The binder covers a largely hydrophobic patch of helices and adjoining loops, edged by charged side chains, on a STAS domain-containing protein from Phycisphaerae bacterium.

Target: MSTPETGDVSSGDVPFIMNRVQDWTVVEFRTASLMDPLVLERTGQALYHLIDAEDRRMIILDFSQVQYISSQAIGIVLTMNKKLSGLKRSKFVLCGVGEKLMQLIKITRLDRLLTIKPTQEEAVKVQNIL

Starting design, a 93-residue minibinder: MSEEAKALIEWLREMIESLEDLMEKGKKLDRESLIFIAEFAFNDVVEYVKENGKSEDLYDEAKDLLDAFLKKGPSNESLIKLLRAFIKLIEEQ

This is the structural model for those sequences.
């Protein structure tokens, strides 16, 4: 019995799956709720591991199934953005962001820091480095 | 006042402007959104305190303000008051 794939080497079960599309690592959240602090701690560590240990520099986060999100979850996204911005030739894109999350991003002015596209299809076309 | 304090204050002011625009349009945020924004702003204040060697008293004052906001029925108006109170705390450094 082999060990799980690289995406499973972090701190346990996480509410996302991963796929490769071209050179992108596409993270699809598979939960309606990114609110539970214990789940988010494991999720954050797994996502940081992709950057810190696996040197993944082109990442898409797909929020299309997410309806409820906490400030802790957005803190994870911002930490990922900061980590990637310190690397050469990195790209970071959010997609599938619903109306409520988009409103929160605009009110908090995070739309100035984050690249957001409607779908994965649009996200993979992003050319912006950093 | 440091450049870090000025940047945080300006960011909090921009959030207030966004909330005021929503109120002018008659749009009310739901409870989860109000809590999200309040906690997000609080966490940025906490990071400012930690990164700039500010006292634990500043953290405690910001926490007390957040707790009071959460205890009342949060509203667009009370969120604006909270953000203004955070600005005042930072300005008093």
């Amino acid at each position: 019995m082999s060990t799980p794939e690289t995406g499973d080497v972090s701190s346990g079960d996480v509410p996302f799956i991963m796929n490769r599309v071209q050179d992108w690592t596409v993270v699809e959240f598979r939960t309606a709720s990114l609110m539970d602090p214990l789940v988010l701690e494991r999720t954050g560590q797994a996502l940081y591991h992709l950057i810190d240990a696996e040197d993944r520099r082109m990442i898409i986060l797909d929020f299309s199934q997410v309806q409820y999100i906490s400030s802790q979850a957005i803190g994870i996204v911002l930490t990922m953005n900061k980590k990637l911005s310190g690397l050469k030739r990195s790209k970071f894109v959010l997609c599938g962001v619903g109306e409520k999350l988009m409103q929160l991003i605009k009110i908090t002015r995070l739309d100035r820091l984050l690249t957001i596209k409607p779908t994965q299809e649009e996200a993979v076309k992003v050319q912006n480095i950093l | 006042m440091s450049e870090e304090a000025k940047a945080l204050i300006e960011w909090l002011r921009e959030m207030i402007e966004s909330l005021e625009d929503l109120m002018e349009k008659g749009k009310k945020l739901d409870r989860e959104s109000l809590i999200f924004i309040a906690e997000f702003a609080f966490n940025d204040v906490v990071e400012y305190v930690k990164e700039n060697g500010k006292s634990e008293d500043l953290y405690d004052e910001a926490k007390d303000l957040l707790d009071a906001f959460l205890k009342k029925g949060p509203s667009n108006e009370s969120l604006i008051k909270l953000l203004r109170a955070f600005i005042k705390l930072i300005e008093e450094q």

Structures and outcomes alike are computed, not measured, with each effect judged by comparing modelled interfaces. Every substitution is in the binder, and every variant is built on and compared with the running best, initially the starting design.

What does E17→K/F36→Y/E39→Q do? E17, in helix 1, has no steady target contact. In helix 2, F36 rests against target I69, S70, S71, I74 and L104, and E39 hydrogen-bonds to S71.

Prediction: The variant comes out far behind. Y36 loses target I69, Q39 only grazes S71, and K17 makes no lasting contact. Either loss may matter, but the effects cannot be separated.

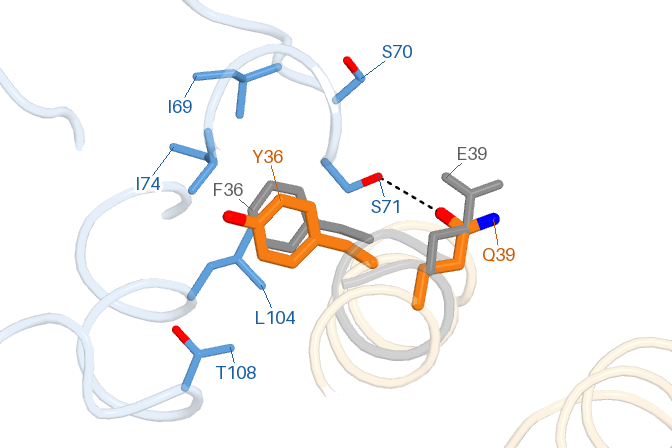
F36→Y and E39→Q near target I69, S71 and I74, with old side chains gray, new ones orange and target residues blue. In every panel, a dashed line is a polar contact in that particular model; a bond that most other predictions lack is treated as absent in the text.

How does K72→G fare? K72 sits in helix 3 without steady target contact.

Prediction: It ranks about level and is not kept. Glycine stays clear of the target too, which probably explains the indifference.

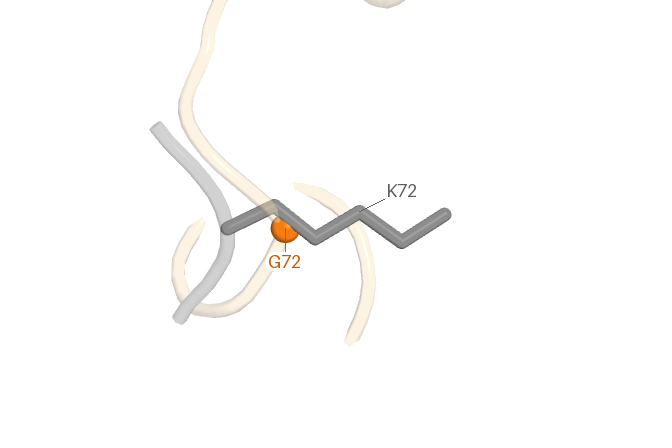
K72→G, with no target residue close enough to draw.

What about M15→R/F36→M/I37→L? M15, in helix 1, touches target T108. F36 covers the patch around target I74, and its neighbor I37 meets L104 and I107.

Prediction: Predicted binding is greatly reduced. The model cannot place this binder reliably, so there are no contacts to interpret. A charge at 15 or the missing ring at 36 could be responsible.

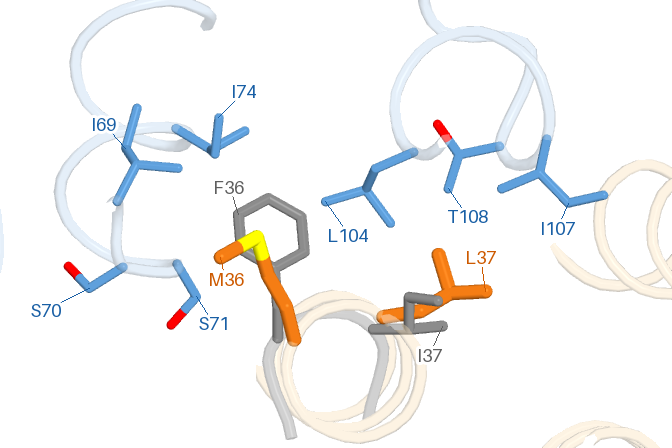
F36→M and I37→L near target I74, L104 and I107.

What happens with F36→L alone? The original ring spans target I69, S70, S71, I74 and L104.

Prediction: This is a much poorer predicted binder. Leucine keeps the other contacts but loses target I74, while binder L29 picks up Q103. The smaller side chain probably underfills the site, so being hydrophobic is not enough.

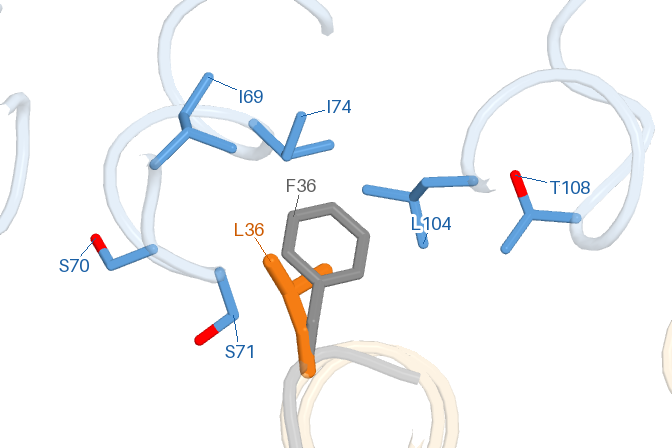
F36→L beside target I69, I74 and L104.

Where does L29→E/E39→W/F40→M land? Loop residue L29 leans on target I107, E39 hydrogen-bonds to S71, and F40, in helix 2, lies against I74, L78, T108 and L110.

Prediction: It ranks far worse. E29 keeps target I107 and hydrogen-bonds to Q103, W39 merely brushes S71, and M40 reaches only S71 and I74. Lost aromatic packing is one plausible cause among these changes.

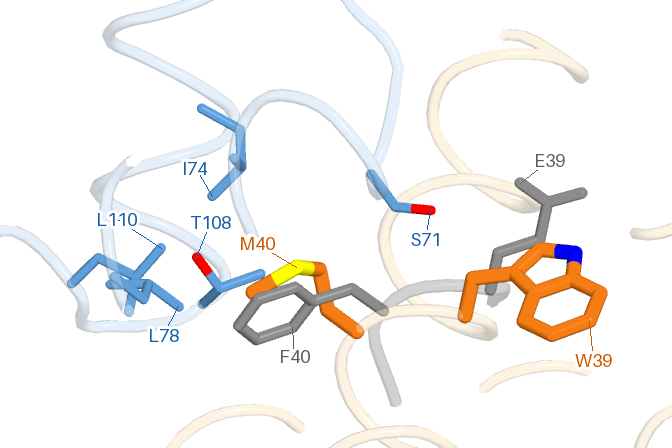
F40→M and E39→W near target S71, I74 and L110.

What comes of E17→D/L19→Y/I37→V? E17 has no lasting contact, L19 in helix 1 touches target I107, and I37 meets both L104 and I107.

Prediction: The variant falls behind the running best. D17 remains off the target, Y19 scarcely reaches I107, and the shorter V37 loses L104. Thinner hydrophobic packing may be the cost.

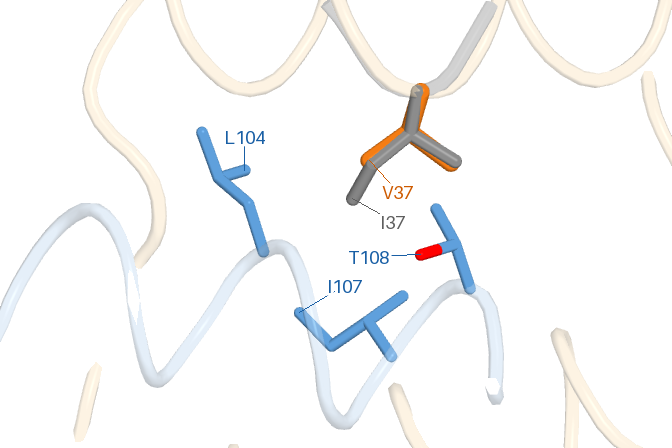
I37→V near target L104, I107 and T108.

How does L29→E do by itself? The leucine lies against target I107.

Prediction: Predicted binding drops sharply. E29 still touches target I107 and adds a hydrogen bond to Q103, and binder E51 gains a salt bridge with target K82. These gains apparently cannot offset placing a charge beside a hydrophobic side chain. This substitution could also account for much of the loss with L29→E/E39→W/F40→M.

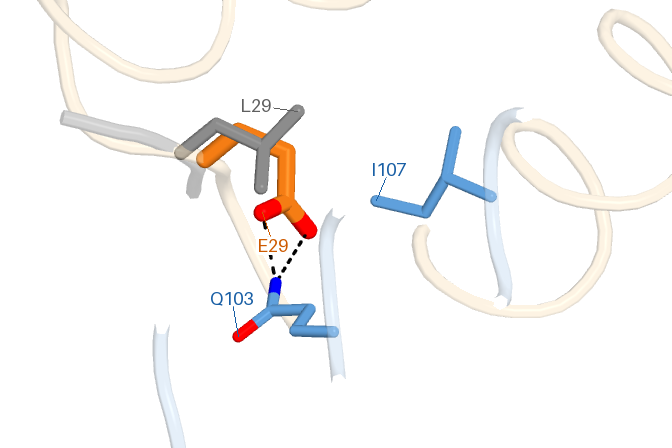
L29→E beside target Q103 and I107.

What does E32→Y do? E32, in helix 2, only grazes target K100.

Prediction: It comes out ahead and becomes the running best. Y32 nestles against target Y68, I69, K100 and L104 and hydrogen-bonds to the I69 backbone. Binder N43 also gains a hydrogen bond to target S71. Tyrosine probably suits this spot because its ring covers nonpolar surface while its hydroxyl can pair with exposed backbone.

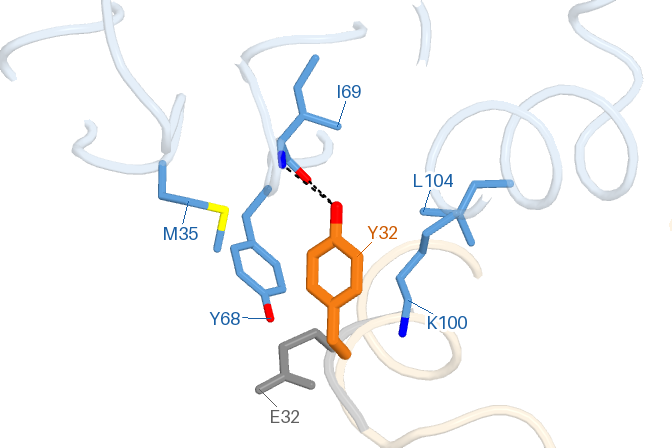
E32→Y among target Y68, I69, K100 and L104.

What about K81→E? K81, in helix 4, has no steady target contact.

Prediction: Predicted binding is essentially unchanged, and the running best stands. E81 also makes no lasting contact, so the charge reversal seems too remote to matter.

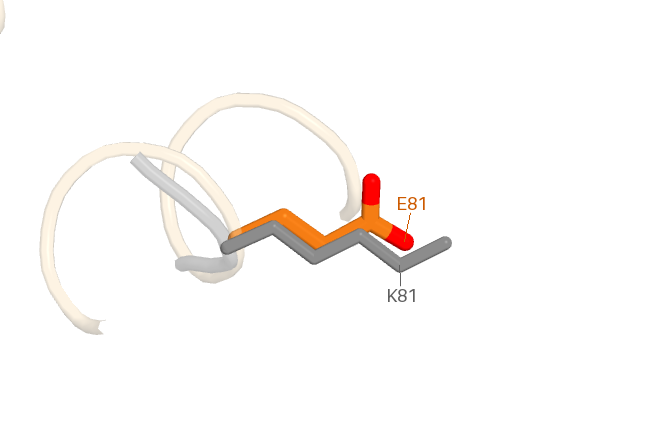
K81→E, with no target residue near enough to show.

How does L22→M/F36→I/E39→Q fare? L22, in helix 1, touches target I107, F36 spans the patch from I69 to L104, and E39 now only brushes S71.

Prediction: The variant ranks worse. I36 retains only target S70, M22 skims Q103 and I107, and Q39 remains marginal. Binder L29 and I37 gain target Q103 and T108, respectively. The missing ring is a likely contributor, given F36→L.

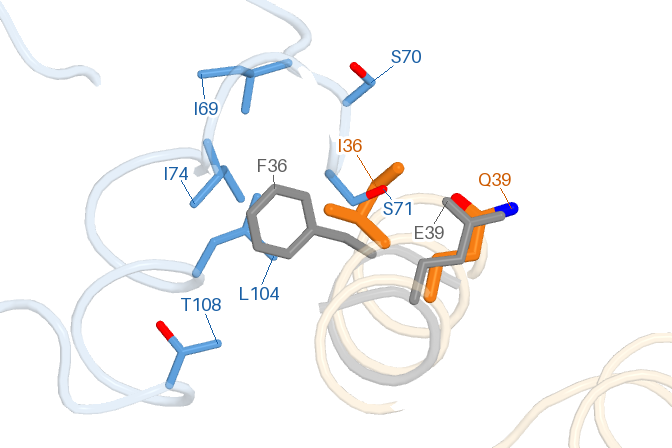
F36→I and E39→Q near target S70, S71 and I74.

What happens with E14→D/S33→I/F40→Y? E14, in helix 1, lies along target R109 and forms a salt bridge with R112. S33, in helix 2, grazes K100 and L104, while F40 contacts I74, T108 and L110.

Prediction: It finishes far behind. D14 keeps the salt bridge but loses target R109. I33 meets L104 as binder I37 loses it, and Y40 trades I74 for S71. A hydroxyl may fit poorly in this hydrophobic site, though it is not tested alone.

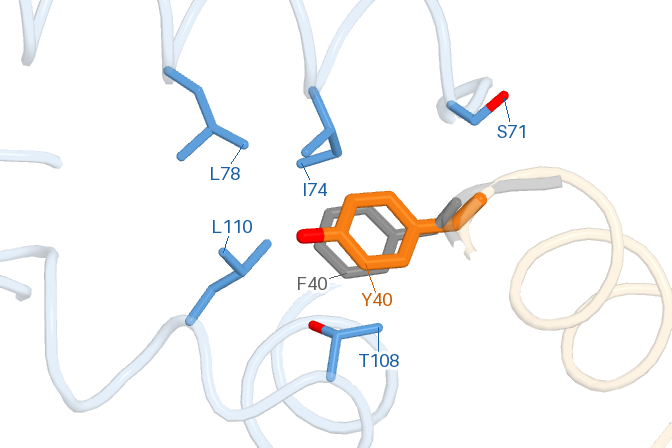
F40→Y near target S71, I74, T108 and L110.

Where does S18→D/L29→V/F36→Y land? S18, in helix 1, and L29 both touch target I107, and F36 sits against I69, S70, S71, I74 and L104.

Prediction: The result is a far poorer predicted binder. D18 exchanges target I107 for a salt bridge with R109, V29 loses steady contact, and Y36 keeps the same partners. Uncovering I107 may be to blame, although the added hydroxyl at 36 cannot be excluded.

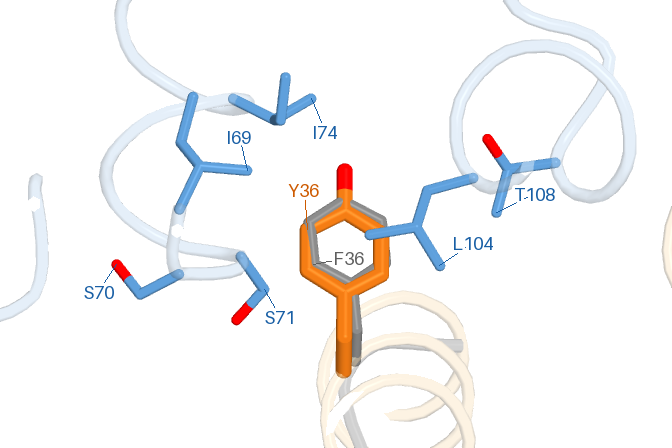
F36→Y beside target I69, S71, I74 and L104.

What comes of L19→W? The leucine rests on target I107.

Prediction: Predicted binding is reduced. Tryptophan hardly reaches target I107, like the earlier tyrosine, suggesting that a bulky ring fits here less well than leucine.

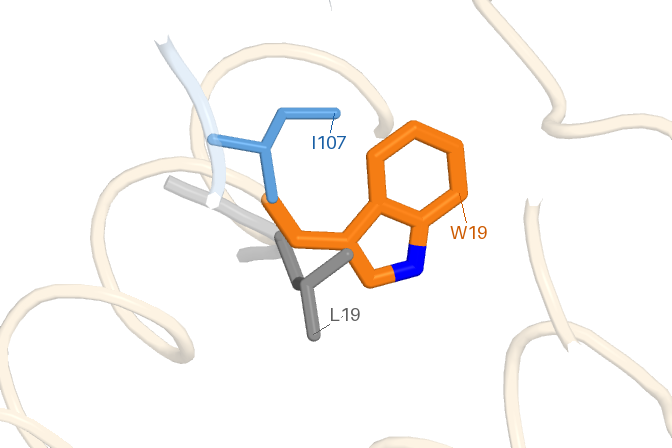
L19→W near target I107.

What does L22→D/Y32→F/F40→N do? L22 touches target I107. Y32 contacts Y68, I69, K100 and L104 and bonds to the I69 backbone, and F40 meets I74, T108 and L110.

Prediction: It ranks far worse, and no reliable binding arrangement emerges. Turning hydrophobic positions polar while removing the tyrosine hydroxyl could explain this, but the hydroxyl's own value remains unknown.

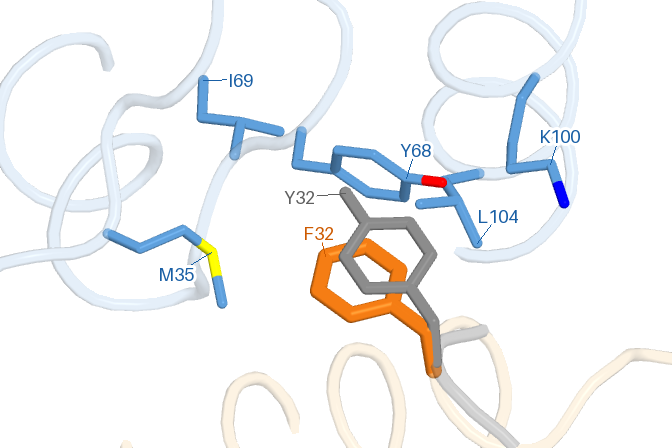
Y32→F near target Y68, I69 and K100, with the variant laid onto the earlier design's pose.

How does E51→D fare? E51, in helix 2, has no steady target contact in the running best.

Prediction: The two designs are about even, and the substitution is not adopted. D51 keeps the charge and likewise forms no lasting contact, so little seems to change.

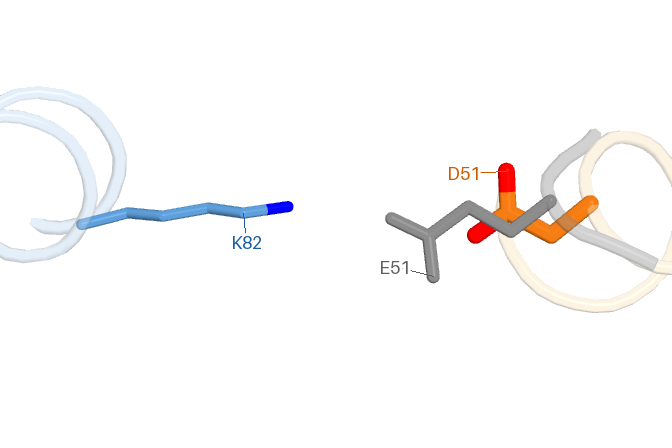
E51→D near target K82.

What about W11→Y/S33→V/I37→M? W11, in helix 1, hydrogen-bonds to the backbone of target T108 and touches R109 and L113. S33 skims K100 and L104, and I37 meets L104 and I107.

Prediction: The variant trails by a wide margin. Y11 keeps the hydrogen bond and lies against target T108 instead of R109 and L113. V33 touches L104, while M37 swaps L104 for T108. As with S33→I, a branched residue at 33 may crowd position 37 off L104, though neither variant isolates this.

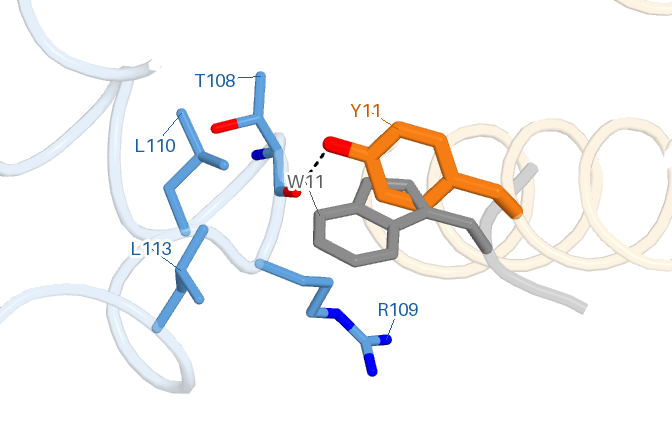
W11→Y near target T108, R109 and L113.

What happens with W11→Q/I37→L/D44→S? W11 bonds to the target T108 backbone and touches R109 and L113, I37 contacts L104 and I107, and D44, in helix 2, has no steady contact.

Prediction: This is a better predicted binder and becomes the running best. Q11 keeps the hydrogen bond without the ring's packing, L37 keeps target L104 and I107, and S44 makes no lasting contact. The contacts do not explain the gain, and no single substitution can be credited.

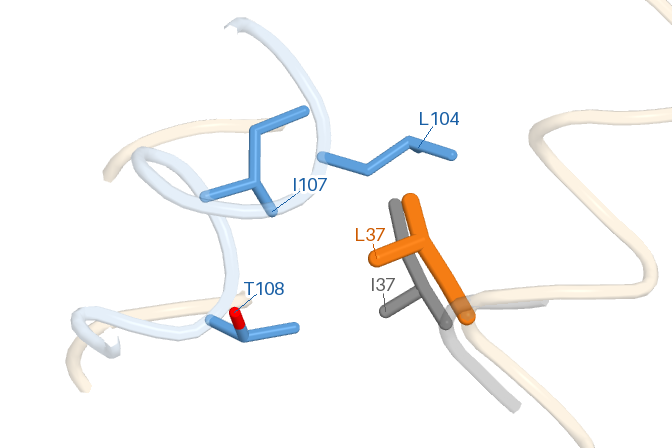
I37→L beside target L104, I107 and T108.

The overall best carries W11→Q/E32→Y/I37→L/D44→S. It has a confidently modelled interface and comes out far ahead of the starting design in the prediction.

Final design: MSEEAKALIEQLREMIESLEDLMEKGKKLDRYSLIFLAEFAFNSVVEYVKENGKSEDLYDEAKDLLDAFLKKGPSNESLIKLLRAFIKLIEEQ

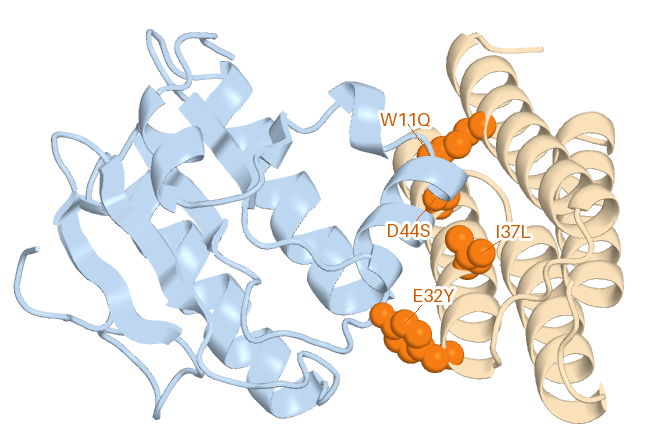
The whole final complex, with the target pale blue, the binder pale orange and side chains that differ from the start as orange spheres.

What does this target want from a binder? The predictions favor a hydrophobic, aromatic face on helix 2: tyrosine at 32 against target Y68 and I69, phenylalanine at 36 reaching I74, and leucine at 37 on L104 and I107. Phenylalanine at 40 covers target I74, T108 and L110, though it is only ever replaced alongside other residues. Binder L29, M15 and S18 complete the cover over target I107.

Around this core, the best design has polar side chains: Q11 bonds to the target T108 backbone, E14 pairs with R109 and R112, D30 with K100, and N43 with S71. The predictions argue against shrinking 36 to leucine, placing glutamate at 29 or enlarging 19 to tryptophan, and more tentatively against tyrosine at 36 or 40 and branched residues at 33. The substitutions tried at 51, 72 and 81 make little predicted difference.